# Mutating a nanobody against a DUF4258 protein

## The starting design

We began with a 120-residue nanobody modelled against a bacterial DUF4258 domain-containing protein. Every structure and binding outcome here was computed, with no experimental measurement behind it. Numbering runs sequentially along each chain.

Target: MFQRRISMEDIRRVLETGEVIEEYPDDTPYPSRLILGWNGTKPLHVVIADNNEDKETIIITAYEPNQNEWESGFKRRKLE

Starting nanobody: QVQLQESGGGLVQPGGSLRLSCAASGSISNLPIVGWYRQAPGKQREQVATIFFNGSTAYADSVKGRFTISRDNAKNTVYLQMNSLKPEDTAVYYCNAREYDHGARPTNSWGQGTQVTVSS

The two are predicted to dock like this:
Amino acid sequence: MFQRRISMEDIRRVLETGEVIEEYPDDTPYPSRLILGWNGTKPLHVVIADNNEDKETIIITAYEPNQNEWESGFKRRKLE
Amino acid sequence: QVQLQESGGGLVQPGGSLRLSCAASGSISNLPIVGWYRQAPGKQREQVATIFFNGSTAYADSVKGRFTISRDNAKNTVYLQMNSLKPEDTAVYYCNAREYDHGARPTNSWGQGTQVTVSS
């Protein structure tokens, strides 16, 4: 499911109550991180970057992870 | 896969201005995050300016107030307006498009670069 089919309300809920499961400290211009949350039983992944200078959270992408790439629980990537 | 073509580089005197263009073509599934990077001889490539799909921008400290990144979605083109140019801005300038089509692992596309030379 592409980002456009996930509501901003769902994303906001993930940002408020979700769990950081990966960090990307080398991302430019700002470090970013992957947050796992849930809409009922559906997992949601949201990538954000924080502009700490302007106190702005930038939503990079949001998607429903699939089991082709992620282990059960959707916190850990499967080996490639 | 998006393909990028930079243009607008050249030779300019200190204090002058240039406008770089980055035209995007090919398969674009989402509006990409677009950045300008530069590399001077013997130095690492550095981020100069980035525009996110929500319109937020970020600049390297060395160019704040002098450079402006902008996007024209109708033309699939991103611009870098460079004012008050200094010899230190001399570098090859690269356009980068970062797309998040399939999860948290982005695809990066790079242009071939355009030379900017600031010399008295």
């Amino acid at each position: 499911m592409f980002q456009r089919r996930i509501s901003m309300e769902d994303i906001r809920r993930v940002l408020e109550t979700g769990e950081v499961i990966e960090e990307y400290p080398d991302d430019t211009p700002y470090p970013s991180r992957l947050i796992l949350g849930w809409n009922g039983t559906k997992p949601l992944h949201v990538v954000i970057a924080d502009n700490n200078e302007d106190k702005e959270t930038i939503i990079i992408t949001a998607y429903e992870p699939n089991q082709n790439e992620w282990e059960s629980g959707f916190k850990r990537r499967k080996l490639e | 896969q998006v393909q990028l073509q930079e243009s607008g580089g050249g030779l300019v005197q200190p204090g002058g201005s240039l406008r770089l263009s980055c035209a995007a073509s090919g398969s674009i599934s989402n509006l990409p995050i677009v950045g300008w990077y530069r590399q001077a001889p013997g130095k690492q490539r550095e981020q100069v300016a980035t525009i996110f799909f929500n319109g937020s921008t970020a600049y390297a400290d060395s160019v704040k107030g002098r450079f402006t990144i902008s996007r024209d979605n109708a033309k699939n083109t991103v611009y870098l307006q460079m004012n008050s140019l200094k010899p230190e801005d001399t570098a090859v300038y690269y356009c980068n498009a970062r797309e998040y089509d399939h999860g948290a692992r982005p695809t990066n596309s790079w242009g071939q670069g355009t030379q900017v030379t600031v010399s008295s």

The nanobody's I33, F52, F53 and Y100 gathered around I60, on a target strand. Its T50, F52 and A58 lay against P29 in a target loop, while its Y37 and R98 hydrogen-bonded to neighbouring T28. The tip of CDR3 reached target L34 and Y63.

Each trial mutated the running best, initially this design, and was compared with it.

## Trial 1: N30V + A58P

The nanobody's N30 had no steady contact, and its A58 rested on target P29 and Y30. Predicted affinity fell. Proline kept those contacts, but a salt bridge from nanobody K64 to target E53 disappeared as other contacts formed. Proline may have strained the backbone, though neither mutation was tested alone.

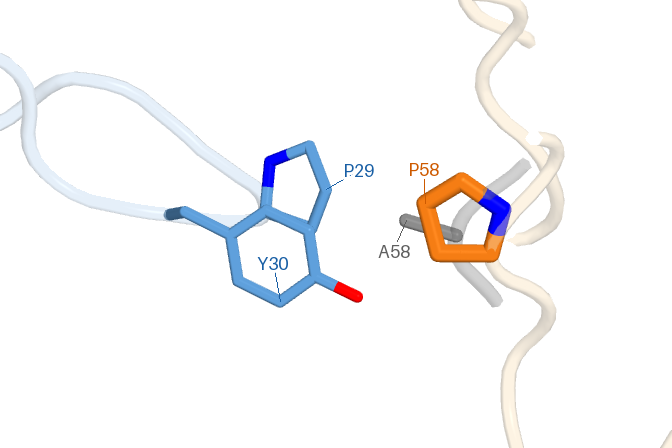
A58P beside target P29 and Y30, with the old side chain gray, the new one orange and target residues blue. These views use one predicted model apiece and draw its polar contacts as dashes; some don't hold up in repeat predictions, and the text doesn't count them.

## Trial 2: R98Y

In CDR3, R98 hydrogen-bonded to the backbone of target T28. With tyrosine, predicted affinity was far lower, and the nanobody could no longer be placed reliably. A rigid ring probably could not reproduce the bond made by arginine's long, flexible side chain.

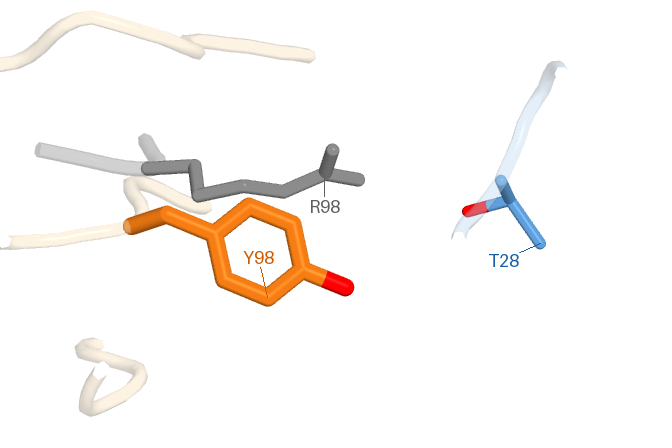
R98Y beside target T28.

## Trial 3: N30Y + A58S + Y100S + G103L

Nanobody N30 lacked a steady partner, and A58 met target P29 and Y30. In CDR3, Y100 covered target I60 and T61, while G103 grazed T61 and Y63. Predicted affinity dropped sharply, leaving the pose uncertain. Losing the Y100 ring was a plausible cause, but four simultaneous mutations obscured the blame.

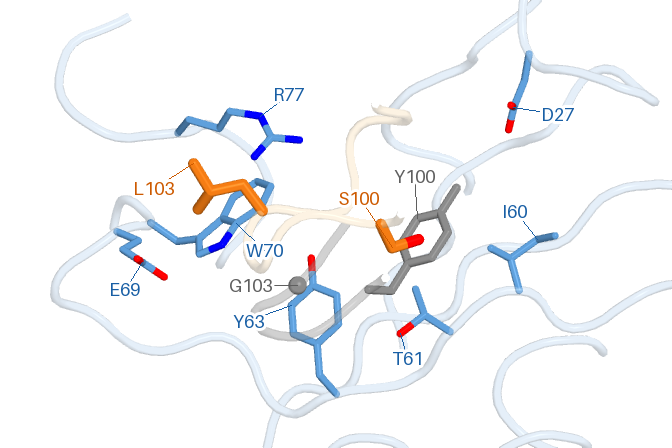
G103L and Y100S with target D27, I60, Y63 and W70.

## Trial 4: F52V + F53Y + S56G + Y100V

In CDR2, F52 spanned target P29, Y30, I58 and I60, F53 touched I60, and S56 hydrogen-bonded to target E56. Nanobody Y100 also lay on I60. This combination had much lower predicted affinity and no dependable binding geometry. Shrinking two aromatic residues to valine may have left the hydrophobic patch poorly covered.

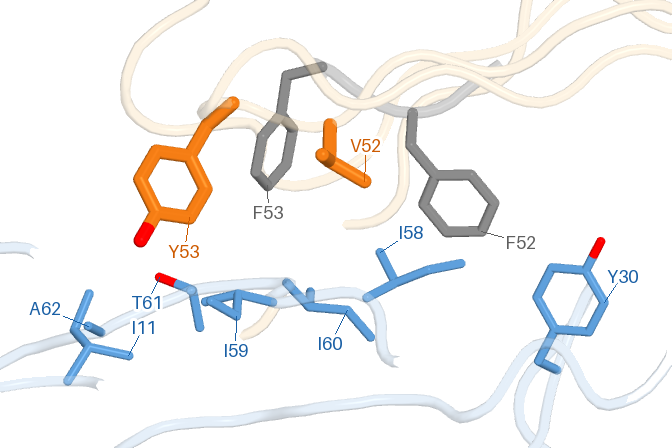
F53Y and F52V with target Y30, I58 and I60.

## Trial 5: F52S + Y100F

Both original nanobody rings contacted target I60, with F52 also reaching the P29 loop. A large fall in predicted affinity followed, and the pose was unresolved. Serine removed a whole ring, whereas phenylalanine removed only a hydroxyl. I would suspect F52S first, but the trial did not separate them.

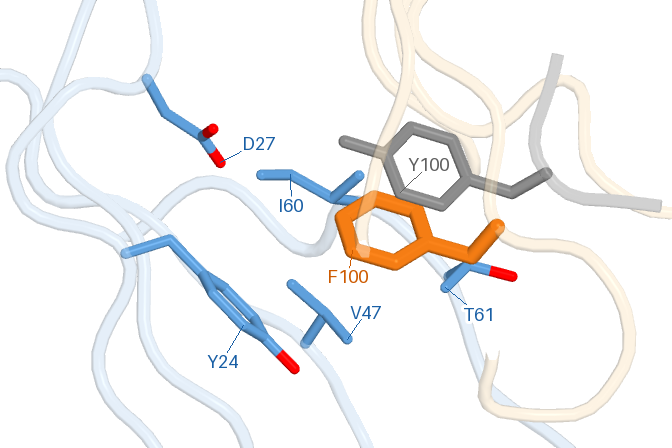
Y100F with target Y24, D27, V47, I60 and T61.

## Trial 6: Y100R

Here the nanobody's tyrosine over target I60 and T61 changed alone. Predicted affinity was far lower, with no trustworthy pose. Arginine offered length, but its charged tip probably suited this largely nonpolar spot poorly.

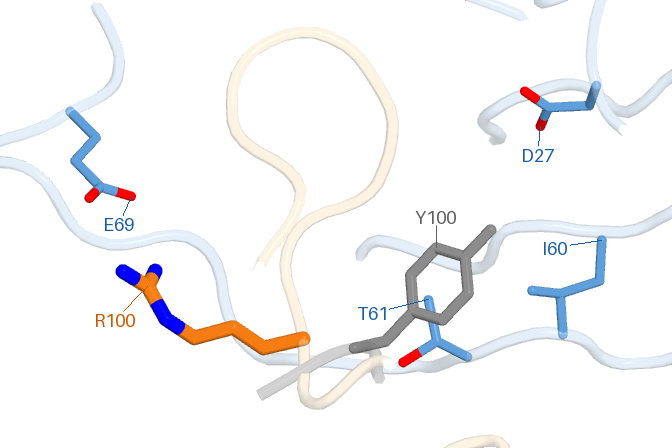
Y100R with target D27, I60, T61 and E69.

## Trial 7: Y100N

The same tyrosine, against target I60 and T61, became a small, neutral amide. Again predicted affinity plunged and the placement was uncertain. Charge therefore could not explain both single mutations; loss of the broad aromatic surface could.

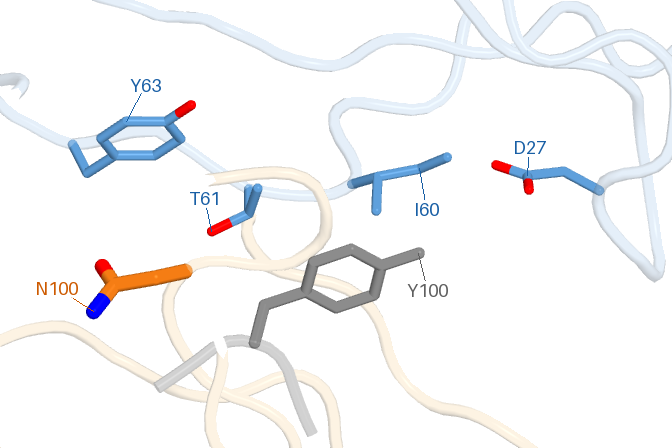
Y100N with target D27, I60, T61 and Y63.

## Trial 8: F52V + A58Q

Nanobody F52 and A58 shared target P29 and Y30, and F52 extended to I58 and I60. The pair lowered predicted affinity and gave no reliable pose. Valine may have been too short to bridge loop and strand, or glutamine too bulky beside the loop.

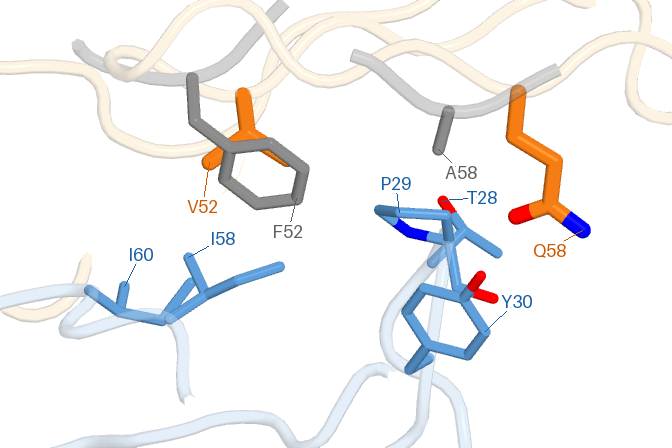
F52V and A58Q with target P29, Y30, I58 and I60.

## Trial 9: G103L

The nanobody's G103 only brushed target T61 and Y63. Predicted affinity rose, and this design became the running best.

Leucine settled against target E69, W70 and R77, with its backbone hydrogen-bonding to R77. It probably buried surface that glycine could not reach. Nearby, nanobody Y100 left target T61, met V47 and hydrogen-bonded to D27, while nanobody P32 gained contact with I60 and F53 lost it. The loss in trial 3 thus likely came from the accompanying mutations.

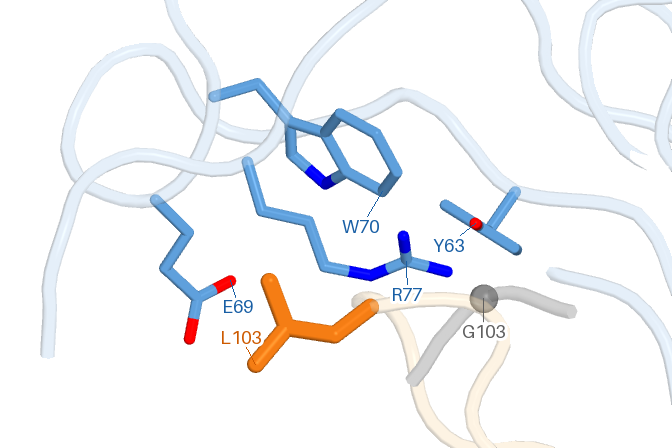
G103L with target Y63, E69, W70 and R77, the old binder laid onto the new pose.

## Trial 10: F53I + H102R

Nanobody F53 now touched target M1. In CDR3, H102 contacted target Q3 and Y63, and its backbone bonded to W70. Higher predicted affinity made this pair the running best.

I53 only skimmed target I59, while nanobody F52 gained contact with I60. R102 retained the Y63 contact and made backbone hydrogen bonds to both Y63 and W70. Firmer anchoring of CDR3 may have helped, although neither mutation was isolated.

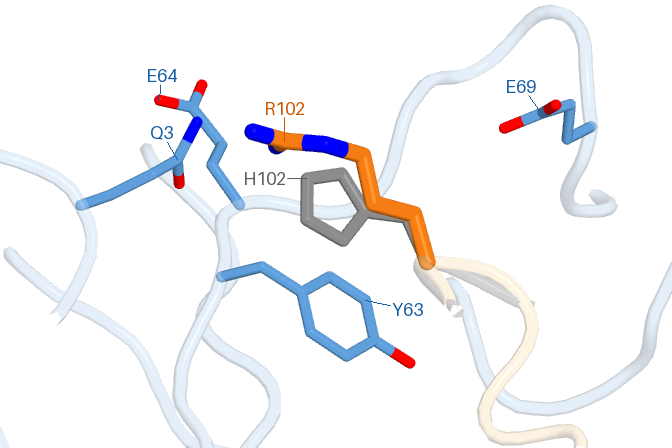
H102R with target Q3, Y63, E64 and E69.

## Trial 11: I33W

In CDR1, I33 sat against target I60. Tryptophan left predicted affinity far lower. Yet it touched target D27, T28, P29, S32, A49 and I60, and hydrogen-bonded to the T28 backbone. Those contacts did not explain the loss; perhaps the large ring crowded an already filled space.

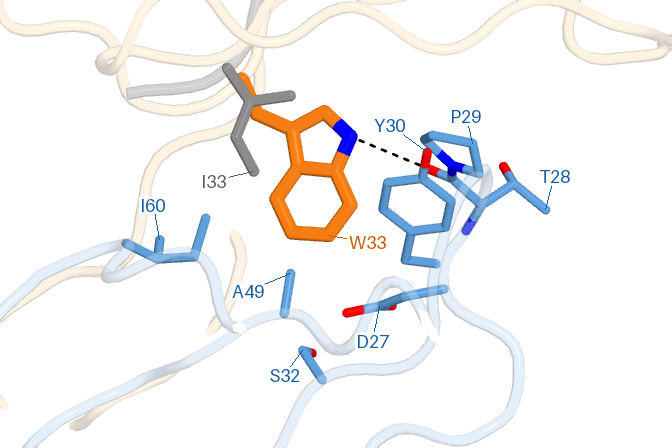
I33W with target D27, T28, P29, S32, A49 and I60.

## Trial 12: N30D + L31Y

Neither of these CDR1 residues contacted the target steadily. Predicted affinity went up, and both mutations were carried forward. Their replacements made no steady contact either, so any effect, perhaps on loop shape, was presumably indirect.

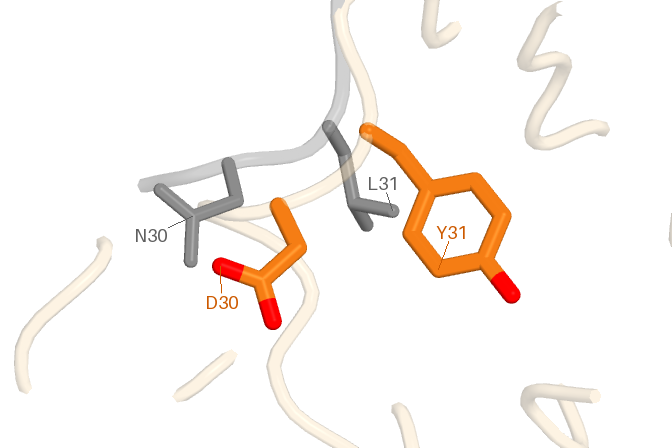
N30D and L31Y, with no target residue close enough to draw.

## Trial 13: T50S + Y100E

Nanobody T50 touched target P29, while Y100 lay against V47 and I60 and hydrogen-bonded to D27. The result was much lower predicted affinity. Serine preserved the P29 contact, but glutamate lost I60 and put a negative charge near target D27. Repulsion likely compounded the loss of the ring, though T50S may have contributed.

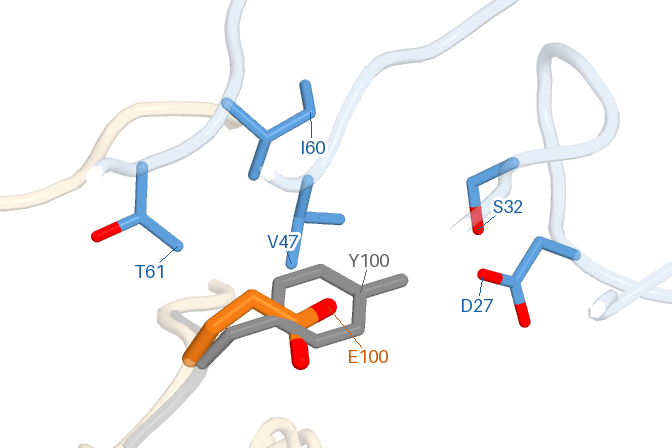
Y100E with target D27, S32, V47, I60 and T61.

## Trial 14: S56R + E99R + A104Y + N108E

Nanobody S56 hydrogen-bonded to target E56. A104 touched target L34 and bonded through its backbone to Y24 and Y63, while nanobody E99 and N108 had no steady partners. Predicted affinity climbed, and all four joined the running best.

R56 formed salt bridges with target D54 and E56 and leaned on I58. Y104 spread across target E22, E23, Y24, R33, L34 and V47, with hydrogen bonds to Y24, S32, R33 and R77. R99 and E108 remained unengaged. Complementary charge and a better-filled strand surface were plausible reasons, but the credit could not be divided.

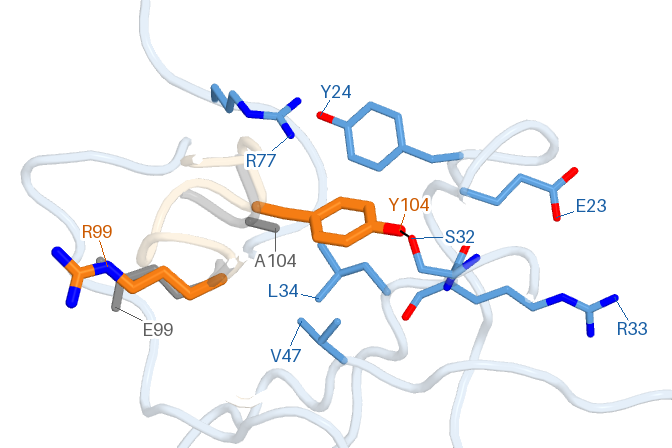
A104Y and E99R with target Y24, S32, R33, L34, V47 and R77.

## Trial 15: N54L

In CDR2, N54 made only glancing contact with target E56 and I58. Predicted affinity was essentially unchanged, so the running best stood. Leucine merely grazed target I59, suggesting that this position was too peripheral for added hydrophobicity to matter.

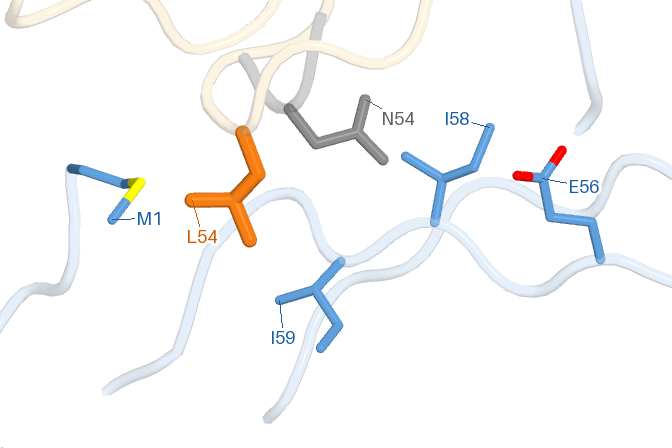
N54L with target M1, E56, I58 and I59.

## Trial 16: R98Q + R102F

Nanobody R98 bonded to the target's T28 backbone, and R102 hydrogen-bonded to Y63, E64 and W70. Replacing both sent predicted affinity far lower. The nanobody adopted a different pose, with Q98 against target M8 and F102 against K55. Two CDR3 anchors had probably been lost together, consistent with the sensitivity of position 98 in trial 2.

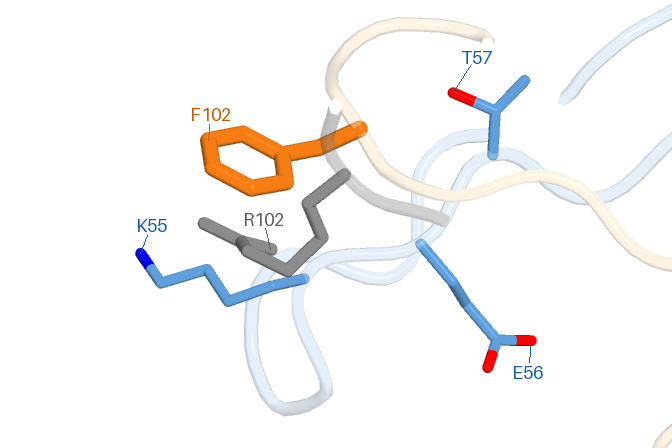
R102F with target K55, E56 and T57, the old binder laid onto the new pose.

## The resulting design

The best design came from trial 14 and carried N30D + L31Y + F53I + S56R + E99R + H102R + G103L + A104Y + N108E. Its predicted affinity was far higher than at the start, and its interface was modelled with confidence.

Final nanobody: QVQLQESGGGLVQPGGSLRLSCAASGSISDYPIVGWYRQAPGKQREQVATIFINGRTAYADSVKGRFTISRDNAKNTVYLQMNSLKPEDTAVYYCNARRYDRLYRPTESWGQGTQVTVSS

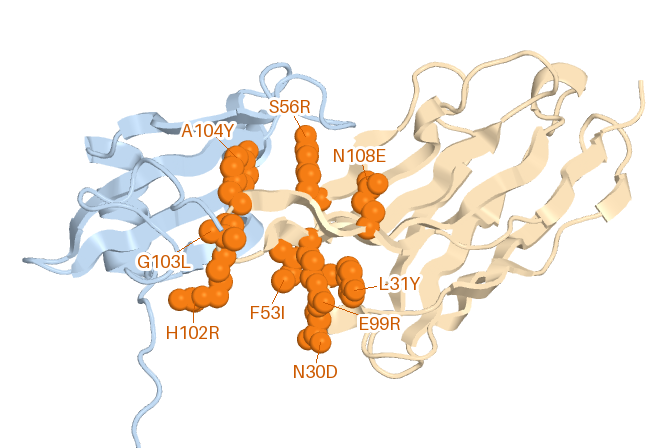
The final complex, with the target pale blue, the binder pale orange and mutated side chains as orange spheres.

## What this target wants

The predictions favored hydrophobic cover over target I60, supplied by a compact nanobody I33 and aromatic F52 and Y100. The evidence was firmer for Y100, since F52 never changed alone. At the target's T28 to Y30 loop, they favored keeping nanobody R98 for its hydrogen bond and, less certainly, a small A58.

Further out, they favored leucine at nanobody position 103 against target W70. With credit shared among mutations, they also favored R102 beside target Y63, Y104 across the strands near target L34, and a positive R56 facing target D54 and E56.

They disfavored removing the rings at nanobody positions 52 and 100, placing an acid near target D27, replacing R98, and putting tryptophan at position 33, where extra contacts came with much lower predicted affinity.